The surface that this nanobody covered on the bacterial ribonuclease VapC was mostly helical, with aliphatic side chains lying among arginines and acidic residues, and with neighboring loops completing the site. All structures and outcomes here reflect how a predictive model saw the interface, and none was measured at the bench.

Target sequence: MMHYVDTSALVKLVSLEAETGAMVAWAQSGVEVATSDISRTELMRAVRRADPALAERARDLLQRLTLITVTADVCDAAGRLDPPELRSLVAIHLSAALQLGDDLESVVTYDERLGAAARLLGIPVSAPG

Starting nanobody: QVQLQESGGGLVQAGGSLRLSCAASGSFSSATIVGWYRQAPGKEREQVAGIDDSGNTLYADSVKGRFTISRDNDTVYLQMNSLKPEDTAVYYCAAYEFPGSRTKLLKQYWGQGTQVTVSS

Co-folded model of the target and the binder:
């Protein structure tokens, strides 16, 4: 039972934000968490913009996650996702989440566009808060 | 294993002040975020303040300007000024750190709670 967590949700576990308590409580429920290789880039860049002192925490978080490899097939599938207005990195997150197949329980995101696209595909979406 | 202990609760008149303390017995194995939570009778537990290892702080809107969270080594404090009857609750300290297990992202520790009662 895997949950795909994008960068908007991961940042709540690294930076102290209003949603951090809810994200921590959700994570404590014994869920298994996956994300993609794009999160190595996105999370570190977001943290460096917000507070560089948190960079070590971001690295530690990423080491605890299942990271889905962004292969050519993932990229090709991302290129075909609806709607065509999805930003590329959002589409890659969704394509990577879909690689989990029947093991995918939900997408956890605070990004409205990723959430909407996931819902169109019938994937449960949450933003603990 | 880390244990958290709150202290400093009690009865205080409206407009008064209290200072809560949260002390950890033991050492965390990684970076932590420490938060203060409260639960009034018949209500859900809510976060009132948090602080991380870098000193970044967060406050619930209901306590901004009245409460101050601070950290001195392994002790975290919540200074509560201008207390109102609505602040009456059991106050809990919680800490979060990354665990070694892949089945849990964070390891969470809770204190036993300390009662704060604000009389009018």
């Amino acid at each position: 039972m895997m949950h795909y967590v994008d960068t908007s949700a991961l940042v709540k576990l690294v930076s102290l934000e209003a949603e951090t308590g809810a994200m921590v409580a959700w994570a404590q429920s014994g869920v298994e968490v996956a994300t993609s290789d794009i999160s190595r880039t996105e999370l570190m860049r977001a943290v460096r913009r917000a507070d560089p002192a948190l960079a070590e925490r971001a690295r530690d978080l990423l080491q605890r996650l299942t990271l889905i490899t962004v292969t050519a097939d993932v990229c090709d599938a991302a290129g075909r996702l609806d709607p065509p207005e999805l930003r590329s990195l959002v589409a890659i997150h969704l394509s990577a989440a879909l690689q989990l197949g029947d093991d995918l329980e939900s997408v956890v995101t605070y990004d409205e566009r990723l959430g909407a696209a996931a819902r169109l595909l019938g994937i449960p979406v949450s933003a603990p808060g | 294993q880390v244990q958290l202990q709150e202290s400093g609760g009690g009865l205080v008149q409206a407009g008064g002040s209290l200072r809560l303390s949260c002390a950890a017995s033991g050492s965390f194995s990684s970076a932590t975020i420490v938060g203060w939570y409260r639960q009034a009778p018949g209500k859900e537990r809510e976060q009132v303040a948090g602080i991380d290892d870098s000193g970044n702080t967060l406050y619930a809107d209901s306590v901004k300007g009245r409460f101050t969270i601070s950290r001195d080594n392994d002790t975290v404090y919540l200074q509560m000024n201008s207390l109102k009857p609505e602040d009456t609750a059991v106050y809990y300290c919680a800490a979060y750190e990354f665990p070694g297990s892949r089945t849990k992202l964070l390891k969470q520790y809770w204190g036993q709670g300390t009662q704060v009662t604000v009389s009018s």

Numbering runs sequentially along each chain, without an antibody scheme. At the outset, the binder's CDR3 lay against target residues including Val24, Ala27, Leu61 and Arg64, while CDR1 and CDR2 reached Leu16 and its surroundings. Each mutant was built on and compared with the template, meaning the best design up to that point. All substitutions were in the binder.

The p.Ala31Val mutant was predicted to bind more weakly. In CDR1, Ala31 had only grazed target Arg57, and with valine the model could not place the nanobody reliably. A branched side chain may have fitted the loop poorly, but so faint a contact does not explain the loss.

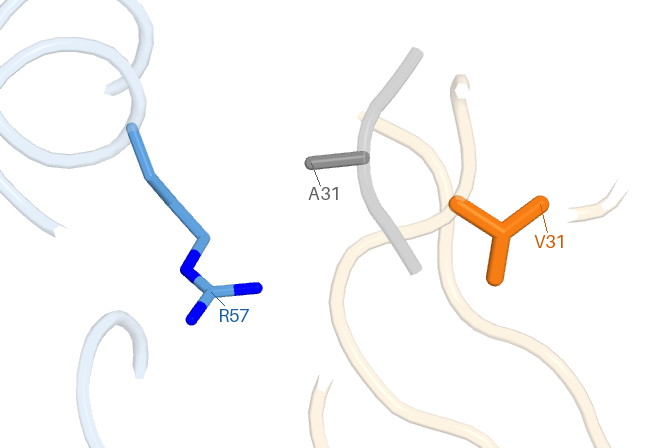
The p.Ala31Val substitution beside target Arg57, with the old side chain in gray, the new one in orange and the target in blue. Each close-up shows one of several predicted models, with close polar atoms joined by dashes; the description keeps to bonds found in a majority of the models.

The pair p.Gly100Trp + p.Leu106Thr was disfavored by the calculation. In CDR3, Gly100 had brushed target Arg64 and Leu106 had rested on target Val24, whereas the mutant had no dependable binding geometry. Tryptophan adds bulk and restricts a glycine's backbone, and threonine offers less nonpolar surface than leucine, so either could have been responsible.

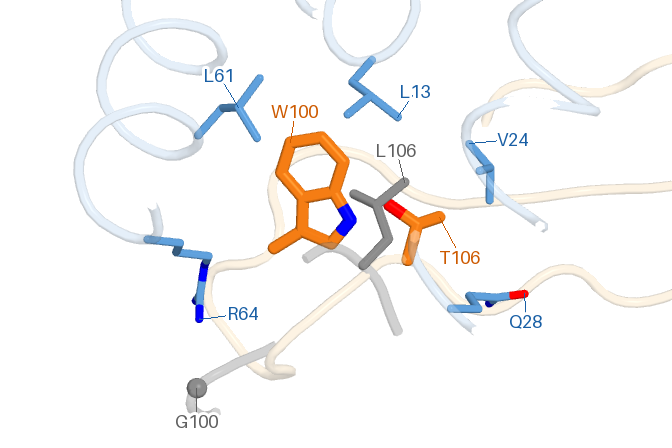
The p.Gly100Trp + p.Leu106Thr substitutions with target Leu13, Val24, Gln28, Leu61 and Arg64.

With p.Asp53Glu, predicted binding stayed about the same. Asp53 in CDR2 had no persistent partner, and the longer glutamate only just reached target Arg57. Binder Gln108 also picked up packing against target Val24 and a backbone hydrogen bond to target Gln28, but these brought no net benefit, and aspartate stayed.

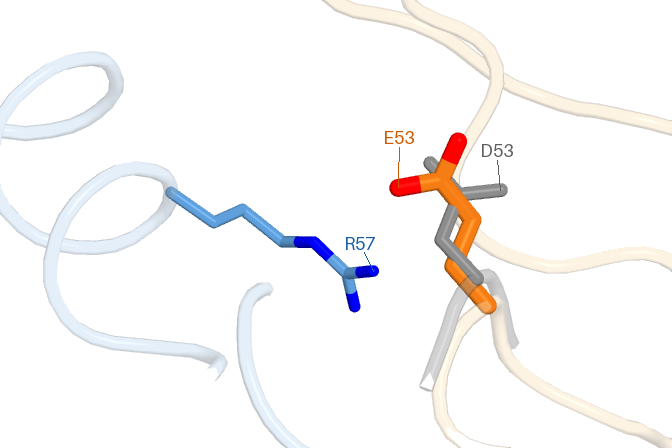
The p.Asp53Glu substitution near target Arg57.

By the model, p.Leu105Arg + p.Lys107Leu made the nanobody less likely to bind. Leu105 in CDR3 had nestled among target Ala27, Leu61 and Leu65, while binder Lys107 had merely skimmed target Gln28. No convincing complex emerged. Pushing a charge into that nonpolar patch was the likelier cause, although neither substitution was tested alone.

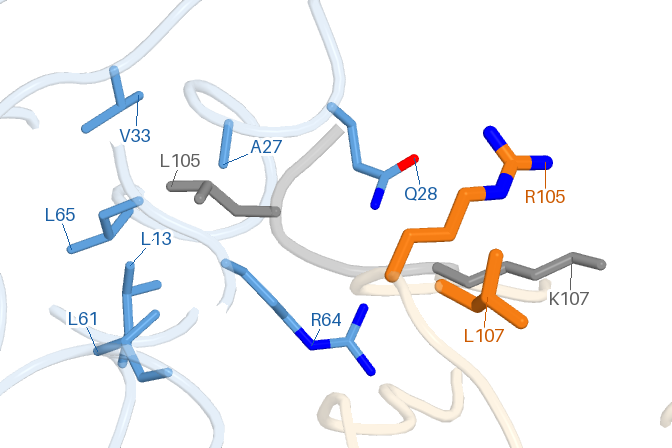
The p.Leu105Arg + p.Lys107Leu mutant overlaid on the template's pose, with target residues including Ala27, Gln28, Leu61 and Leu65.

The substitution p.Phe98His was predicted to weaken binding. This CDR3 phenylalanine had lain against target Arg57, Leu61 and Arg64, and histidine left the docking uncertain. Arginine has a hydrocarbon stem and a flat head that can both pack against a ring, so the smaller, more polar imidazole probably suited this surface less well.

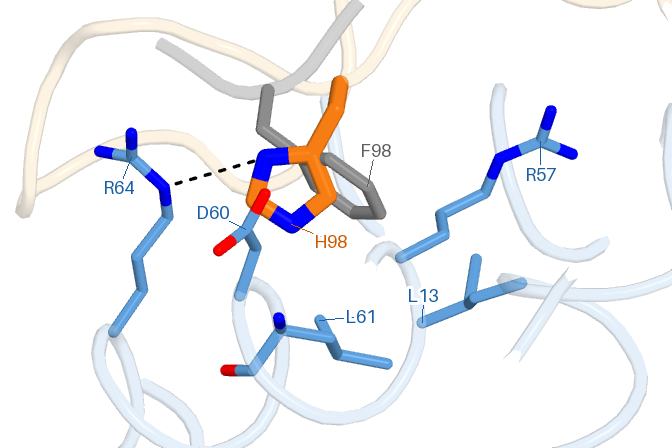
The p.Phe98His substitution among target Leu13, Arg57, Asp60, Leu61 and Arg64.

The p.Gln108Leu mutant was predicted to bind more tightly and became the template. Gln108 in CDR3 had leaned on target Gln28, and leucine kept that contact while also covering target Val24, plausibly a better match for a nonpolar side chain. Elsewhere, binder Tyr96 gained a hydrogen bond to the backbone of target Leu13, and binder Phe98 traded packing against target Arg64 for packing against Leu13.

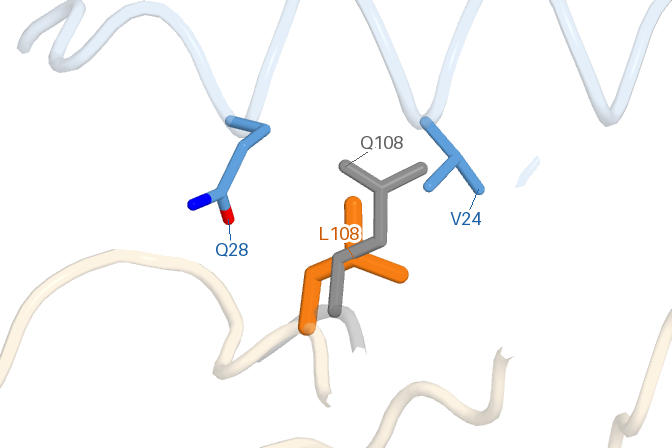
The p.Gln108Leu substitution with target Val24 and Gln28.

The calculation disfavored p.Ser54Leu. In CDR2, serine had made glancing contact with target Asp51 and Ala53, whereas leucine settled against target Ala53 and Leu54. A salt bridge formed from binder Asp53 to target Arg57, and binder Leu106 and Leu108 reached target Leu13 and Ala25, respectively. However, binder Ile33, Phe98 and Leu106 lost their respective packing against target Arg57, Asp60 and Gln28. In this template, those losses may have outweighed the gains.

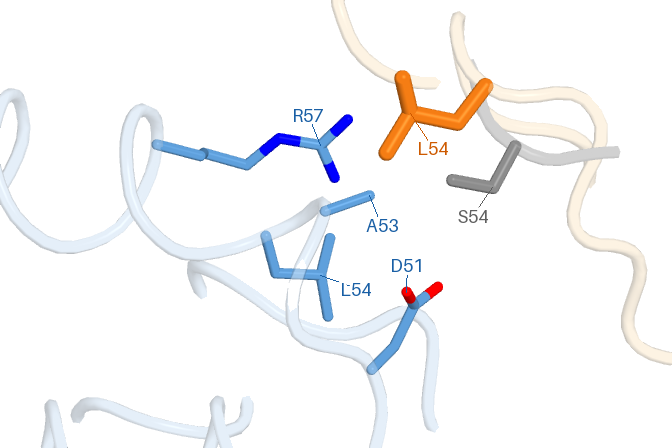
The p.Ser54Leu substitution with target Asp51, Ala53, Leu54 and Arg57.

The combination p.Ile33Val + p.Phe98Lys + p.Thr103Ser was predicted to bind far more weakly. Ile33 in CDR1 had contacted target Leu16 and Arg57. In CDR3, Phe98 had packed against target Leu13, Arg57, Asp60 and Leu61, with a backbone hydrogen bond to Arg64, while Thr103 had no lasting contact. The mutant lacked a trustworthy pose. Replacing a ring with a positive charge near arginines was the obvious suspect, consistent with the histidine result, but the other substitutions may have contributed.

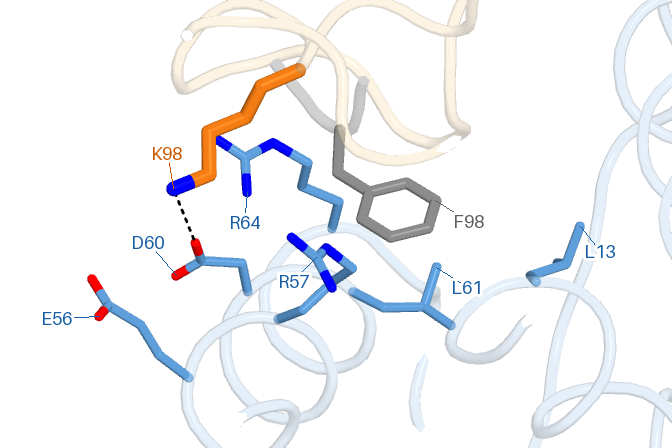
The p.Phe98Lys substitution among target Leu13, Glu56, Arg57, Asp60, Leu61 and Arg64.

On its own, p.Leu106Val made little difference to computed binding and was not retained. The CDR3 leucine had covered target Val24, Ala27 and Gln28. Valine kept Val24 and Ala27, and binder Leu105 gained packing against Ala27, suggesting that a smaller aliphatic residue was sufficient here.

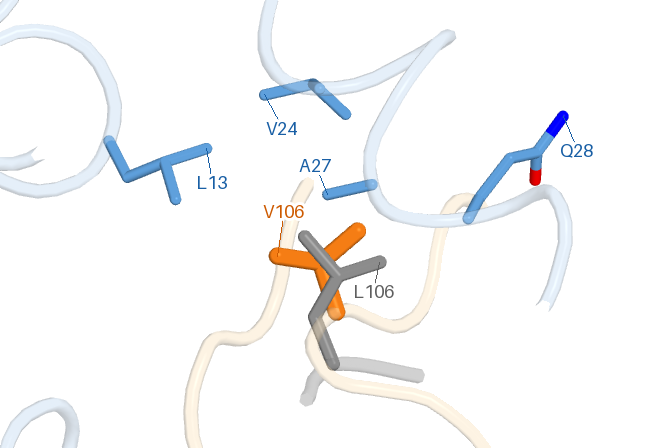
The p.Leu106Val substitution with target Leu13, Val24, Ala27 and Gln28.

The p.Pro99Ala mutant was about as likely to bind, by the model, so the template stood. Pro99 in CDR3 had made a backbone hydrogen bond to target Arg64, which alanine touched only lightly. A new salt bridge between binder Asp53 and target Arg57 may have compensated.

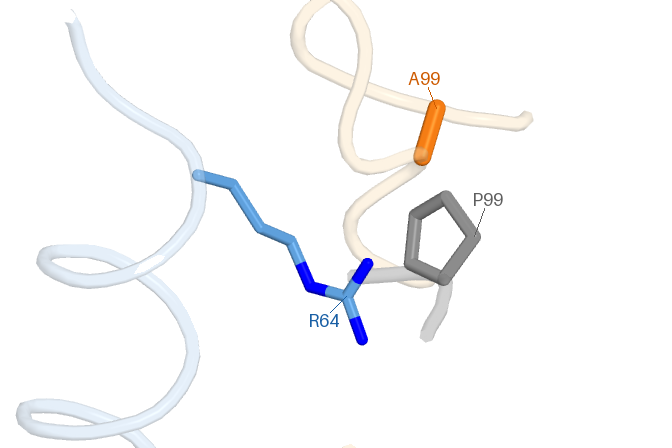
The p.Pro99Ala substitution next to target Arg64.

Together, p.Gly50Phe + p.Asn56Trp + p.Leu58Ala were strongly disfavored by the calculation. In CDR2, Gly50 had been in light contact with target Leu16, and Asn56 with target Leu16 and Asp51, while Leu58 had lain across the target loop of Leu16, Glu17 and Ala18. The model no longer settled on an arrangement. Crowding by the new rings, loss of the leucine's packing, or both could account for that.

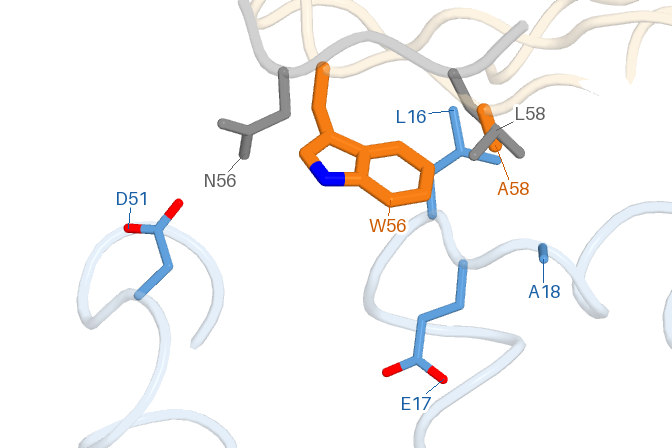
The p.Asn56Trp + p.Leu58Ala substitutions with target Leu16, Glu17, Ala18 and Asp51.

For p.Ser54Gly + p.Leu58Tyr + p.Leu108Asp, the prediction was much weaker binding. Binder Ser54 had hardly engaged target Asp51 and Ala53, but binder Leu58 had covered the target's Leu16 loop, and binder Leu108 had covered target Val24 and Gln28. The mutant could not be positioned with any certainty. A carboxylate against Val24 was probably costly, and tyrosine may have been too large for its site, though their effects could not be separated.

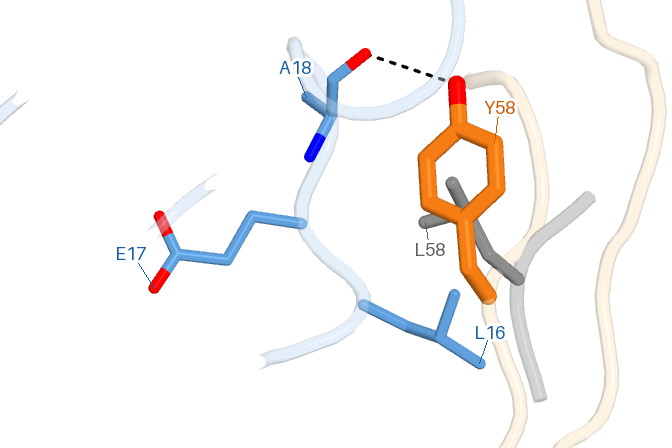
The p.Leu58Tyr substitution beside target Leu16, Glu17 and Ala18.

The combination p.Ser54Leu + p.Pro99Ser + p.Leu106Val was predicted to strengthen binding, and all three entered the template. Binder Leu54 replaced serine's faint contacts with packing against target Ala53 and Leu54. Binder Ser99 preserved the backbone hydrogen bond to target Arg64, and Val106 still covered target Val24, Ala27 and Gln28. Target Arg57 lost its packing with binder Ile33 but formed salt bridges with binder Asp52 and Asp53, while binder Phe98 regained packing against Arg64.

Alone, p.Ser54Leu had been disfavored and p.Leu106Val neutral, and p.Pro99Ser was never isolated. The gain therefore belonged to the set, perhaps because the loops could adjust together around the target's arginines.

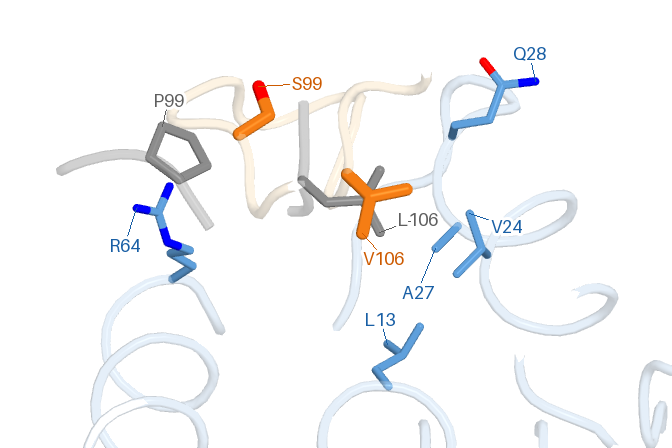
The p.Pro99Ser + p.Leu106Val substitutions with target Leu13, Val24, Ala27, Gln28 and Arg64.

With p.Asn56His, the nanobody was more likely to bind, by the model, and the substitution was carried forward. The CDR2 asparagine had only skirted target Leu16 and Asp51. Histidine hydrogen-bonded to Asp51 and packed against both it and target Leu54. An imidazole offers a hydrogen-bond donor and a flat face, which probably suited a spot where an acid adjoined a leucine.

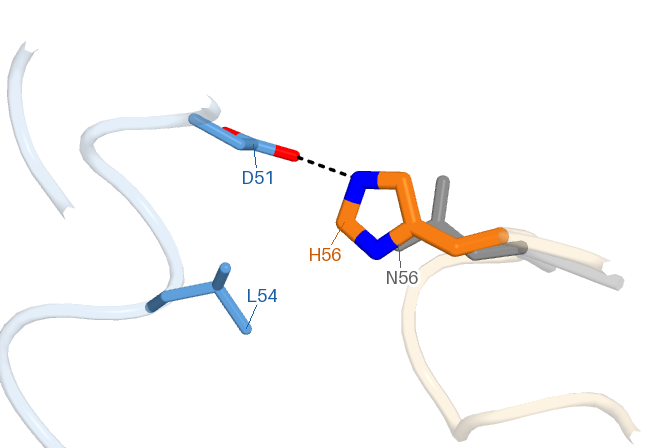
The p.Asn56His substitution with target Asp51 and Leu54.

The pair p.Thr32Leu + p.Tyr96Trp was favored by the calculation and joined the template. Neither threonine nor leucine at CDR1 position 32 held a consistent target contact. In CDR3, Tyr96 had rested on target Thr20 and Val24, whereas tryptophan lay on target Leu13 and Val24, and binder Phe98 gave up its own contact with Leu13. The larger ring may have covered this nonpolar patch better, but an indirect effect of Leu32 could not be excluded.

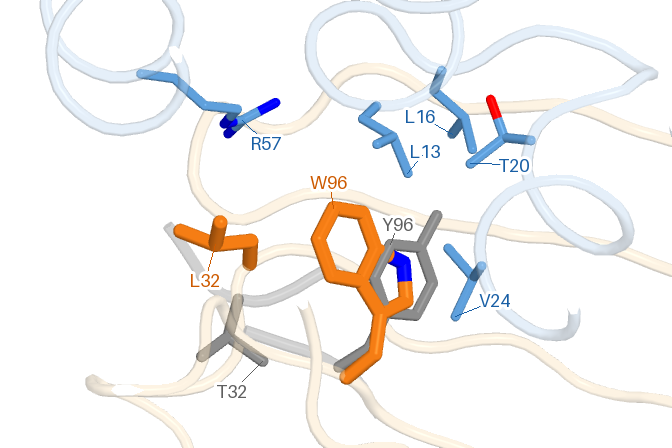
The p.Thr32Leu + p.Tyr96Trp substitutions with target Leu13, Leu16, Thr20, Val24 and Arg57.

That mutant was the best design overall, with a confidently modelled interface and far tighter predicted binding than the starting nanobody. It carried p.Thr32Leu + p.Ser54Leu + p.Asn56His + p.Tyr96Trp + p.Pro99Ser + p.Leu106Val + p.Gln108Leu.

Final nanobody: QVQLQESGGGLVQAGGSLRLSCAASGSFSSALIVGWYRQAPGKEREQVAGIDDLGHTLYADSVKGRFTISRDNDTVYLQMNSLKPEDTAVYYCAAWEFSGSRTKLVKLYWGQGTQVTVSS

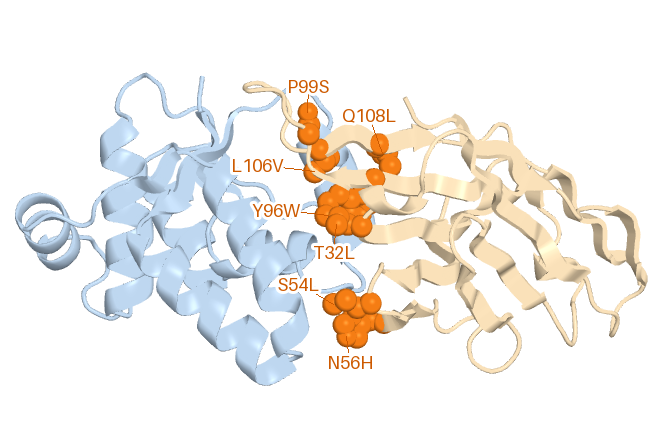
The whole final complex, with the target in pale blue, the binder in pale orange and side chains that differ from the start as orange spheres.

For this target, the predictions favored a largely nonpolar CDR3 face. That meant tryptophan at binder position 96 over target Leu13 and Val24, phenylalanine at 98 against target Leu61 and its nearby arginines, and leucine at 105 among target Ala27, Leu61 and Leu65. Leucine or valine at binder position 106 and leucine at 108 covered target Val24 and Gln28. Polar contacts accompanied this packing: binder Arg102 paired with target Glu32, and the backbones of binder Ser99, Thr103 and Leu105 hydrogen-bonded to target Arg64, Val31 and Ala27, respectively.

In CDR2, the predictions favored aspartates at 52 and 53 facing target Arg57, histidine at 56 for target Asp51, and leucine at 58 on the target's Leu16 loop. Leucine at binder position 54 was favored only alongside the changes at 99 and 106. The calculations argued against valine at binder position 31 and histidine at 98. Less directly, since the evidence came from combined substitutions, they also argued against charges at 98, 105 or 108, threonine at 106, replacing Leu58, and bulky aromatics at 50, 56 or 100.